# Design review: a minibinder for a bacterial nucleoside-diphosphate-sugar epimerase

Target, a bacterial nucleoside-diphosphate-sugar epimerase or one domain of it: MSCIYGPRQFGTEDQGWVAHFLIRALAGEAISIYGDGKQVRDVLHVDDAVAAYRTVLGSIERVKGEVFNLGGGPHNAVSVLGVLREIEKLTRRPLETSFGEWRAGDQFYFVADTGKLERSLGWRAQMRWRDGLRNLAEWLVEHRFGGEPVLAKRQRITA

Starting binder, 64 residues: HMSESEKEIFEQLKEKHGSQMAYILFLLLEDLKKNDPKQAKKFFKKQFPKQGKLFKKYFGEDFQ

Folding the sequences together gives this model.
């Protein structure tokens, strides 16, 4: 449903599109985009997903049998091209991209309505997608790419 | 990185729940182990009710 992304993603076949594009960008490899890249998805950092499940566990008797939507919500809704632009900014490398056909079943727009989870349990995603993307990029550089490339510095620089 | 017990736990979660859910549930277990070990053990026992050896490898304690 929502793309879950973050550090310690185990195995290459387990990766969602956010991690996939970031790993290819860090490797200097071409990126193929299904469709025009203007499709919108909410993205959810794994720390926020874990926090949601921990919150549900802590209230299981109150919420047992209920169905919740989990995702990054409207504040973490982003286009594929929007994520790629941020990746380009982080890596300071132009990306080699190409566009292909829409995959069967691809939706142009998918953003989870997480309102019930917030109302019922006070949960909301805390990691904004730009910060989450940097967090994953830093982890990948350190653990899969030997400390390179050196990522762009955070926007806020002390004067 | 991952210990042998951690790898085994992740693979069993993956077999039971699929890759994305295993990712979330494994990290939940790790977070609970650090911050609420009683709940971590309860969660483990619910996921793996017959895995006393794995429990001992992961927690360093006998399955109770």
């Amino acid at each position: 449903m929502s793309c879950i992304y973050g550090p310690r993603q185990f195995g290459t076949e387990d990766q969602g599109w956010v991690a996939h594009f970031l790993i290819r960008a860090l490797a200097g490899e071409a990126i193929s985009i299904y469709g025009d890249g203007k499709q919108v998805r909410d993205v959810l950092h794994v720390d926020d997903a874990v926090a949601a499940y921990r919150t549900v566990l802590g209230s299981i008797e109150r919420v047992k049998g209920e169905v919740f939507n989990l995702g990054g919500g409207p504040h973490n809704a982003v286009s594929v091209l929007g994520v790629l632009r941020e990746i380009e900014k982080l890596t300071r490398r132009p990306l080699e991209t190409s566009f292909g056909e829409w995959r069967a079943g691809d939706q142009f727009y998918f953003v989870a309505d997480t309102g019930k989870l917030e109302r019922s349990l006070g949960w909301r995603a805390q990691m904004r997608w730009r910060d989450g993307l940097r967090n994953l990029a830093e982890w990948l550089v350190e653990h899969r790419f030997g400390g390179e490339p050196v990522l762009a510095k955070r926007q806020r620089i002390t004067a | 990185h991952m210990s042998e017990s951690e790898k085994e736990i992740f693979e069993q979660l993956k077999e039971k729940h699929g890759s994305q859910m295993a990712y979330i549930l494994f990290l939940l277990l790790e977070d609970l182990k650090k911050n609420d070990p009683k709940q971590a053990k309860k969660f483990f026992k619910k996921q793996f009710p017959k895995q006393g050896k794995l429990f001992k490898k992961y927690f360093g304690e006998d399955f109770q």

The site had two parts: the target's N-terminal strand and loop, running to D14, and a helical face bearing V46, A49, V50, Y53, R54 and L57. The binder's helix 2 spanned both. Its Y23 lay along the loop, M21, I24, L27 and L28 met the helical face, and D31 formed a salt bridge with target R54. Binder M2, F10 and F26 gathered around the target's own F10.

All structures, and all judgments of whether binding rose, fell or held, came from computation rather than measurement. Each variant was built on and compared with the best design so far, called the template. Substitutions always refer to the binder.

## Helix 2 across the loop and the helical face

The first variant, M21->F with I24->F, was a much poorer predicted binder. In the template, M21 leaned on target Y53, and I24 sat among target I4, A49, V50 and Y53. The variant could not be placed reliably on the target. Two rigid rings may have been too bulky here, although neither was tested alone.

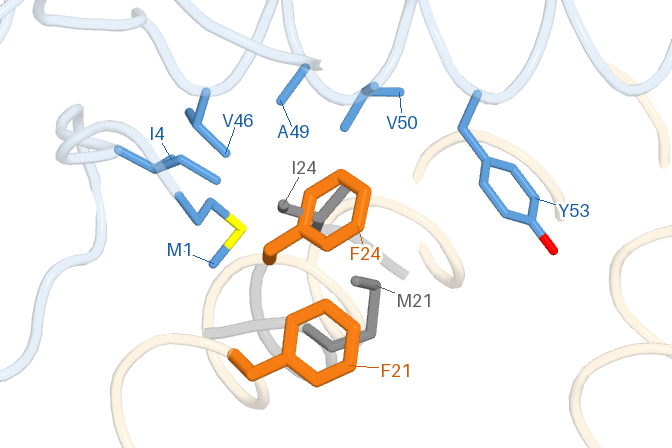
Binder I24->F and M21->F near target I4, A49, V50 and Y53, with old side chains in gray, new ones in orange and target residues in blue. In every panel, a dashed line is a polar contact in that particular model; the text goes by what most predictions agree on, which may be fewer bonds.

Combining Y23->L with D31->A gave a poorer predicted binder, again with no dependable bound structure. Y23 had touched target I4, R8, Q9, F10 and V46 and hydrogen-bonded to the backbone of G6 and P7. A leucine side chain cannot make such bonds, and alanine cannot replace the salt bridge from D31 to target R54, so polar anchors were probably lost on both parts of the site.

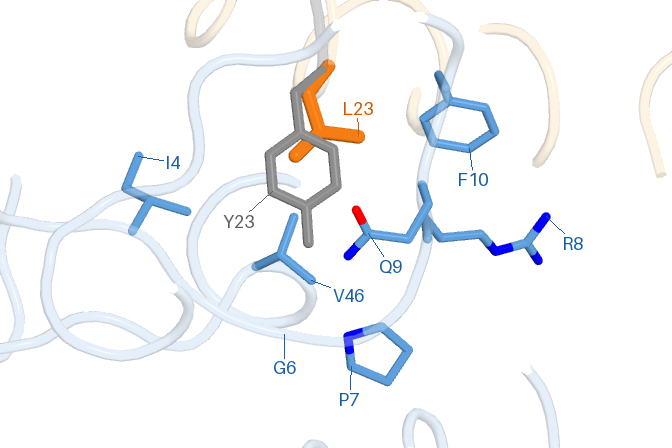
Binder Y23->L beside target G6, P7, R8, Q9, F10 and V46.

With Q20->R, E30->H and D31->T, the design was also a poorer predicted binder. R20 kept the glutamine's contact with target I4, and H30 only grazed target R8, where E30 had made no lasting contact. T31 brushed target V50 and R54 but had no charge for a salt bridge. That loss was a plausible cause, along with binder S19 parting from target D14.

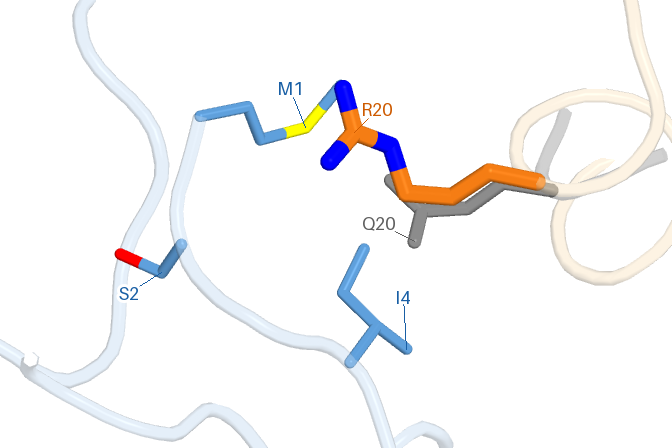
Binder Q20->R near target M1, S2 and I4.

F10->R, S19->F and Y23->K together made a poorer predicted binder. R10 stayed against target F10 and added a hydrogen bond to its backbone, while F19 lay against target E13 and D14 without the serine's hydrogen bond. K23 bonded to target Q9 and touched F10, but gave up the tyrosine's other contacts. A narrow, flexible lysine probably covered the loop less well than a ring.

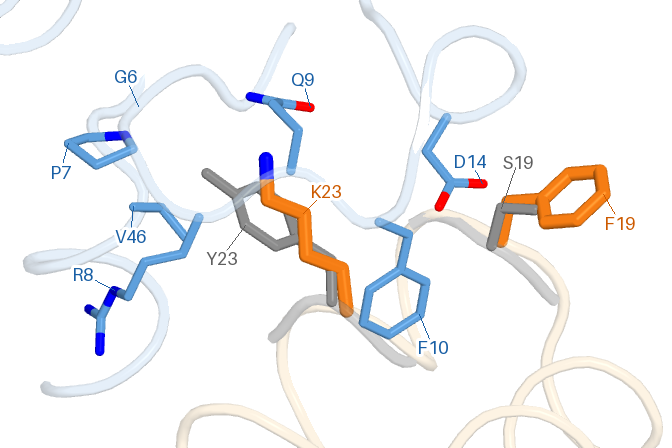
Binder Y23->K and S19->F with target G6 through F10, D14 and V46.

The variant carrying Q20->A and Y23->I was a poorer predicted binder than the template. A20 no longer reached target I4, and I23 kept only a faint contact with target V46 in place of the tyrosine's hold on the loop. Hydrophobic character by itself seemed insufficient at position 23.

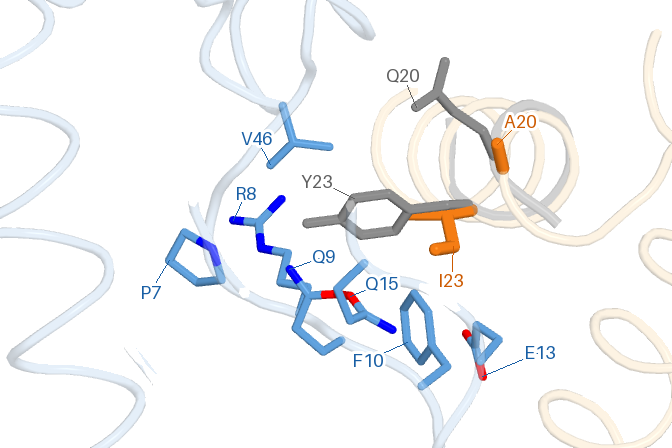
Binder Y23->I and Q20->A near target P7, R8, Q9, F10 and V46.

I24->F, this time with E30->D and F43->Y, yielded a poorer predicted binder. E30 and F43 had contributed little in the template, with only F43 grazing target L57, whereas I24 had been central to the helical face. The bound arrangement was too uncertain to read. Both variants containing F24 had this problem, which suggested, without proving, that the ring did not fit among target I4, A49, V50 and Y53.

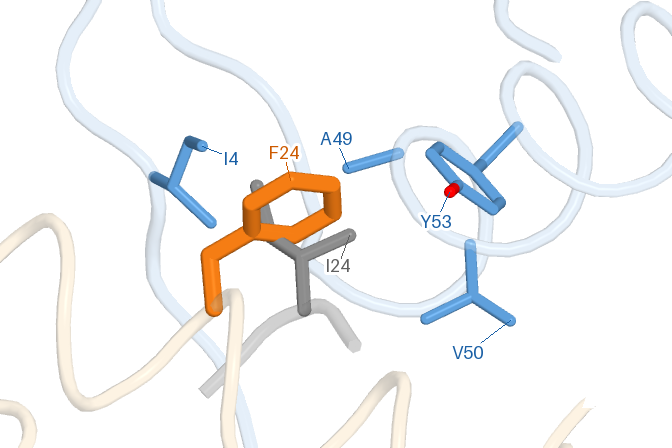
Binder I24->F among target I4, A49, V50 and Y53.

K14->Y with Q20->L left a comparable predicted binder, and the template was retained. Y14 lost the lysine's salt bridge to target D14 and only skimmed E13, while L20 took over the contact with target I4. Binder F10 and S19 gained contact with target T12, and binder L27 with target F10. Either the exposed salt bridge was worth little or these gains offset it.

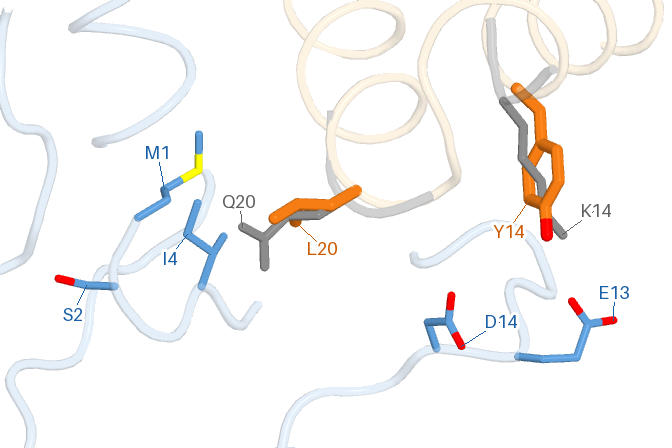
Binder Q20->L and K14->Y near target I4, E13 and D14.

M21->L, Y23->W and D31->E produced a better predicted binder, which became the template. L21 kept the contact with target Y53. W23 retained the tyrosine's packing partners, added target Y5 and G6, and hydrogen-bonded to the backbone of P7 and R8. The longer E31 preserved the salt bridge to target R54 and also lay against that side chain. Binder L27 and L28 broadened their contacts, though S19 left target D14. The indole's wide surface and hydrogen-bond donor offered an attractive explanation, but the three substitutions were never separated.

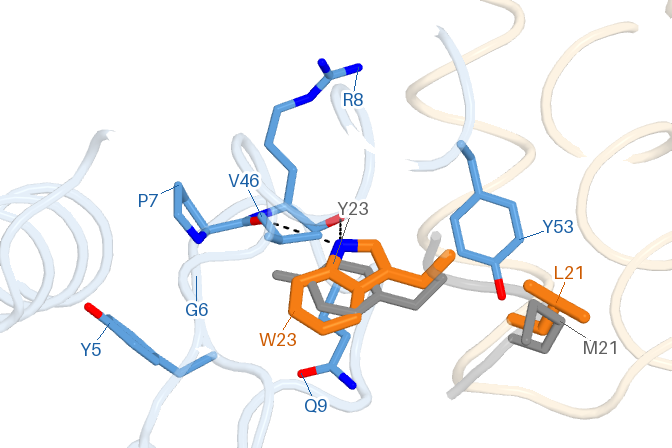
Binder Y23->W and M21->L with target Y5 through Q9, V46 and Y53.

## The helical face around target V50 and R54

Introducing L28->Y and E31->W made for a far poorer predicted binder. Y28 still touched target V50 and R54 but exchanged Y53 for L57, and W31 rested on R54 without a salt bridge. Farther away, binder W23 lost its hydrogen bond to target P7. The two large rings may have shifted the helix as well as removing a favorable charge pair.

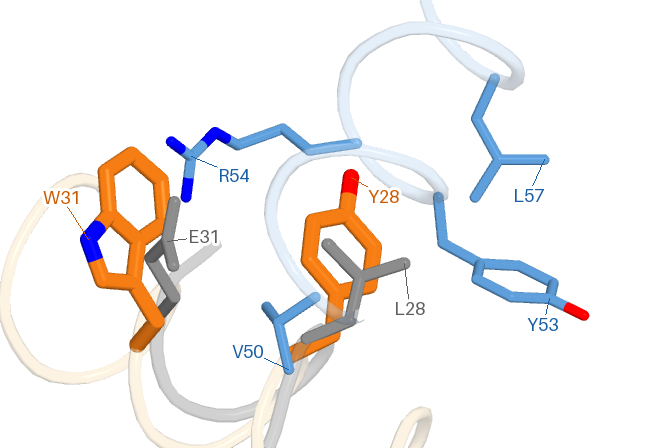
Binder L28->Y and E31->W against target V50, Y53, R54 and L57.

A poorer predicted binder came from I24->L, E31->Q and Q39->E. L24 kept target A49 and Y53 but traded V50 for I4. Q31 offered target R54 a neutral hydrogen bond in place of a salt bridge, and E39 lost the glutamine's contact with target L57. Each change was chemically modest, and any of them could have contributed.

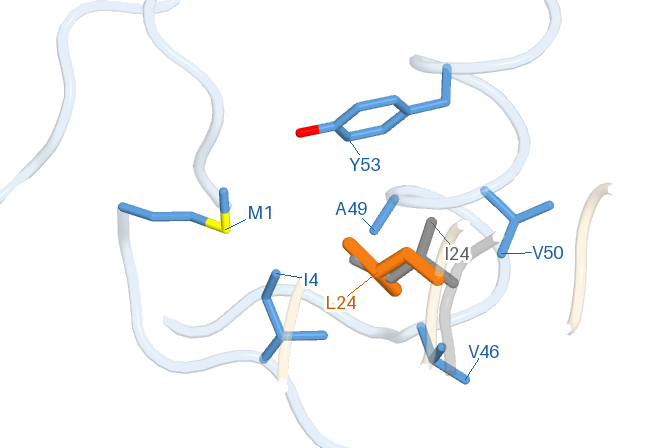
Binder I24->L among target I4, V46, A49, V50 and Y53.

## The flanks at target F10 and L57

The pair F10->Y and F48->M gave a better predicted binder and was carried forward. Binder Y10 maintained the aromatic contact with target F10 and added a hydrogen bond to its backbone, as a hydroxyl group allows. Binder K14 gained a salt bridge to target E13, and S19 bonded to target D14 again. Position 48 had no consistent target contact before or after, so any effect there was presumably indirect.

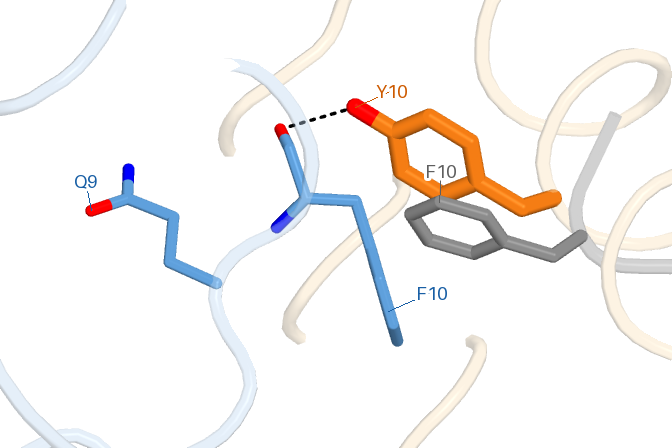
Binder F10->Y beside target Q9 and F10.

Adding Q39->M and F63->P led to a better predicted binder, and both joined the template. The contact between Q39 and target L57 had not persisted in the preceding template, whereas M39 settled against that leucine, a natural partner for a flexible nonpolar chain. Position 63 stayed clear of the target, so contacts could not reveal its share of the gain. The hydrogen bond from binder Y10 disappeared, suggesting that it was not essential.

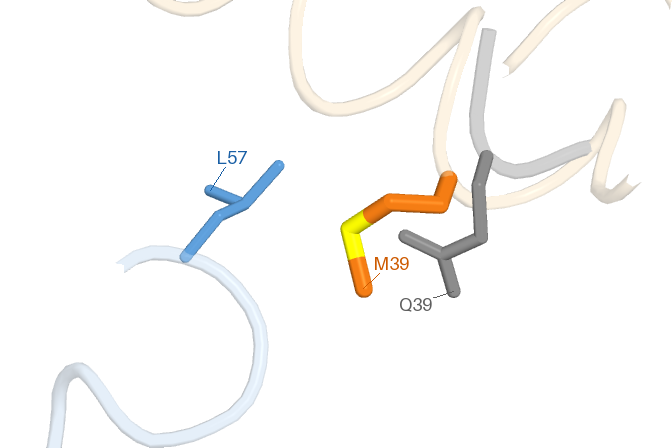
Binder Q39->M next to target L57.

## Helix 2 between target D14 and R54

W23->L, L27->K and E31->W resulted in a much poorer predicted binder. L23 touched only target R8, Q9 and V46 and made none of the tryptophan's backbone hydrogen bonds. K27 lost the leucine's contact with target V50 and brought a positive charge close to target R8. W31 again lacked the salt bridge to target R54. Reduced packing and less favorable electrostatics probably acted together.

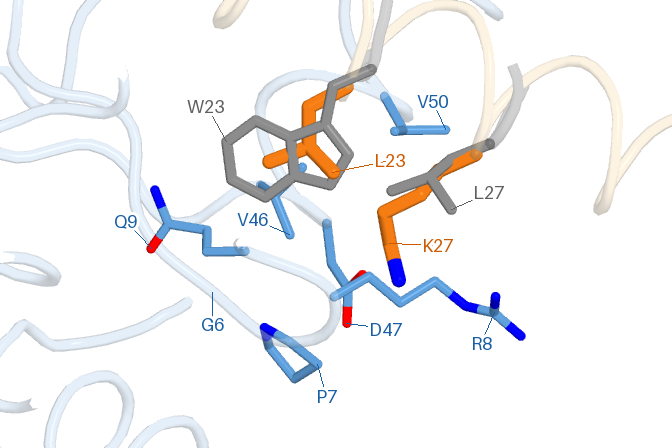
Binder W23->L and L27->K near target P7, R8, Q9, V46 and V50.

The variant with S19->G, L21->M and M39->K was a poorer predicted binder. G19 could not keep the serine's hydrogen bond to target D14, and glycine also tends to destabilize helices. M21 still met target Y53, although binder L25 no longer did. K39 lost hold of target L57, consistent with a preference for a nonpolar partner there.

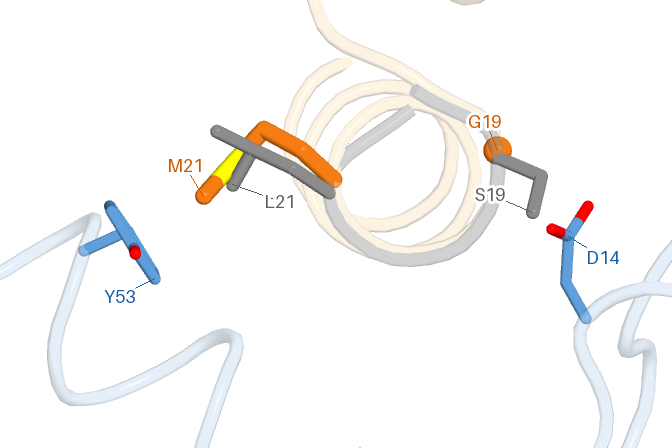
Binder S19->G and L21->M with target D14 and Y53.

Q20->D together with W23->K left a far poorer predicted binder. D20 lost the contact with target I4. K23 hydrogen-bonded to the backbone of target G6 and R8, yet packed only against F10 and V46, and the template's salt bridge from binder E30 to target R8 was gone. Backbone bonds apparently could not make up for the missing ring, though D20 may have shared the blame.

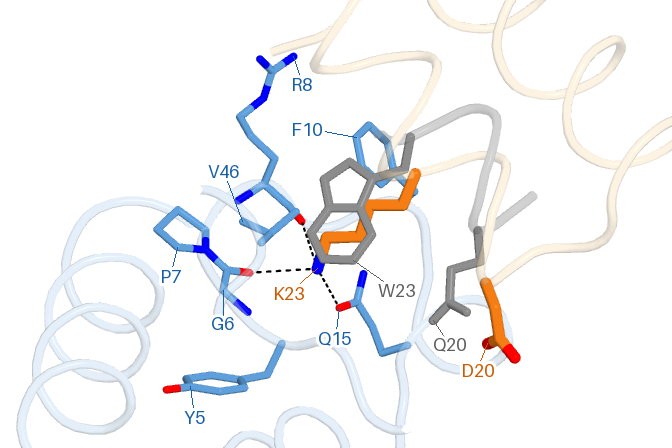
Binder W23->K and Q20->D near target Y5, G6, P7, R8, F10 and V46.

Combined with L27->A and L28->M, Q20->D again gave a much poorer predicted binder. D20 exchanged target I4 for glancing contacts with M1 and the like-charged D14. A27 scarcely reached target V46 and V50, probably leaving a gap where leucine had been. M28 kept its predecessor's partners and added target L57, but binder M39 lost that residue, and binder W23 lost target F10 and its bond to P7.

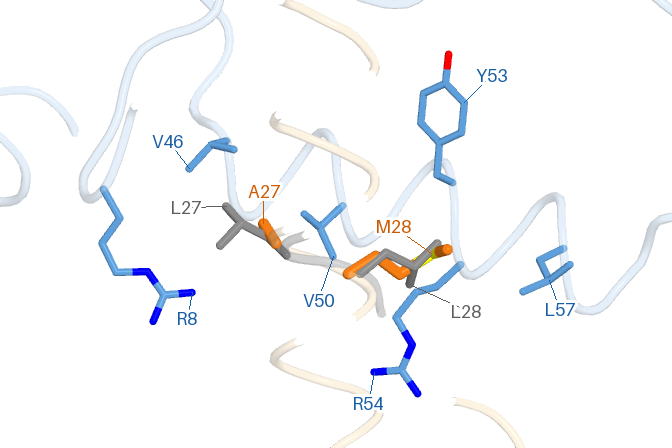
Binder L28->M and L27->A against target V46, V50, Y53, R54 and L57.

Q20->M with L21->A made a poorer predicted binder. M20 preserved the contact with target I4, while A21 was too short to reach target Y53 as leucine had. Since a nonpolar residue at position 20 had been tolerated earlier, the uncovered tyrosine seemed the likelier cause.

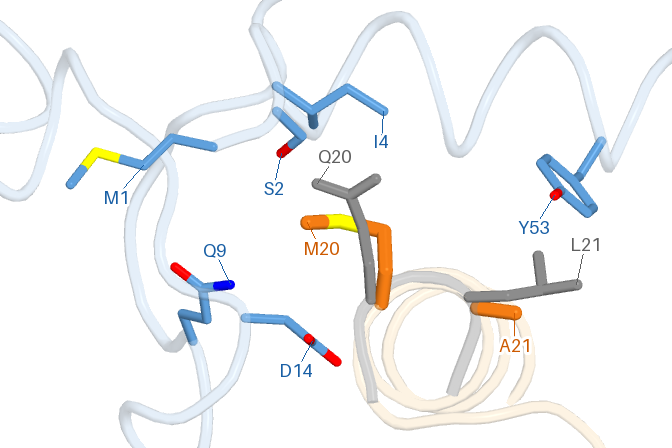
Binder Q20->M and L21->A near target I4 and Y53.

L28->I and E30->Q gave a far poorer predicted binder. I28 kept target V50 and R54 but lost Y53, and Q30 reduced the salt bridge with target R8 to a hydrogen bond. Binder L25, M39 and S19 also lost their respective links to target Y53, L57 and D14. Isoleucine branches closer to the backbone than leucine and may have reseated the helix, though the lost charge could also have mattered.

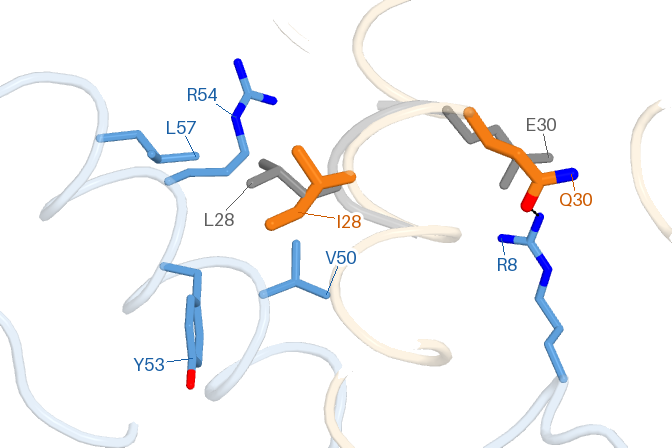
Binder L28->I and E30->Q with target R8, V50, Y53 and R54.

## The assembled interface

The best design overall carried F10->Y, M21->L, Y23->W, D31->E, Q39->M, F48->M and F63->P. It was a far better predicted binder than the starting design, and its interface was modelled with confidence.

Final binder: HMSESEKEIYEQLKEKHGSQLAWILFLLLEELKKNDPKMAKKFFKKQMPKQGKLFKKYFGEDPQ

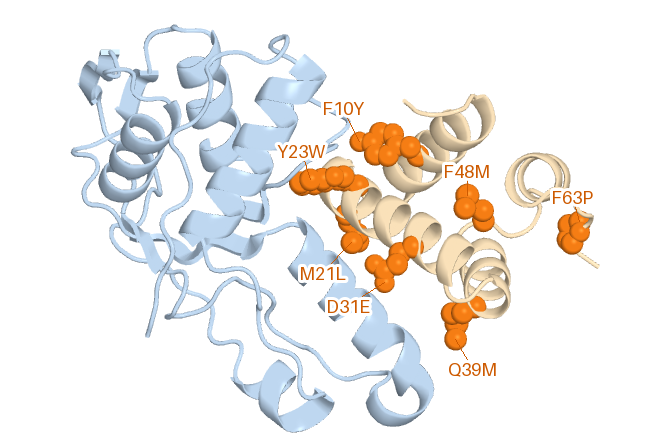
The whole final complex, with the target in pale blue, the binder in pale orange and the side chains that differ from the start as orange spheres.

## What the target wants from a binder

Because substitutions always came in groups, the preferences at single positions remain inferences. On the target's loop, the predictions favored a large aromatic at binder position 23 that could also hydrogen-bond to the backbone, with tryptophan in the best design. Binder M2, Y10 and F26 supplied nonpolar and aromatic surface around target F10.

On the helical face, they favored medium-sized aliphatic side chains: binder L21 and L25 against target Y53, I24 among A49, V50 and Y53, L27 over V46 and V50, and L28 across V50, Y53 and R54. Binder M39 and F43 extended this cover to target L57. At the margins, the favored pattern paired binder E31 with target R54, E30 with target R8 and, less consistently, S19 with target D14. Binder positions 14 and 20 appeared more tolerant.

The predictions argued against leucine, isoleucine or lysine at binder position 23, rings at 24 or 28, and alanine at 21 or 27. They also disfavored lysine at 27 near target R8, aspartate at 20, a charged residue at 39, and loss of the negative charge at 31.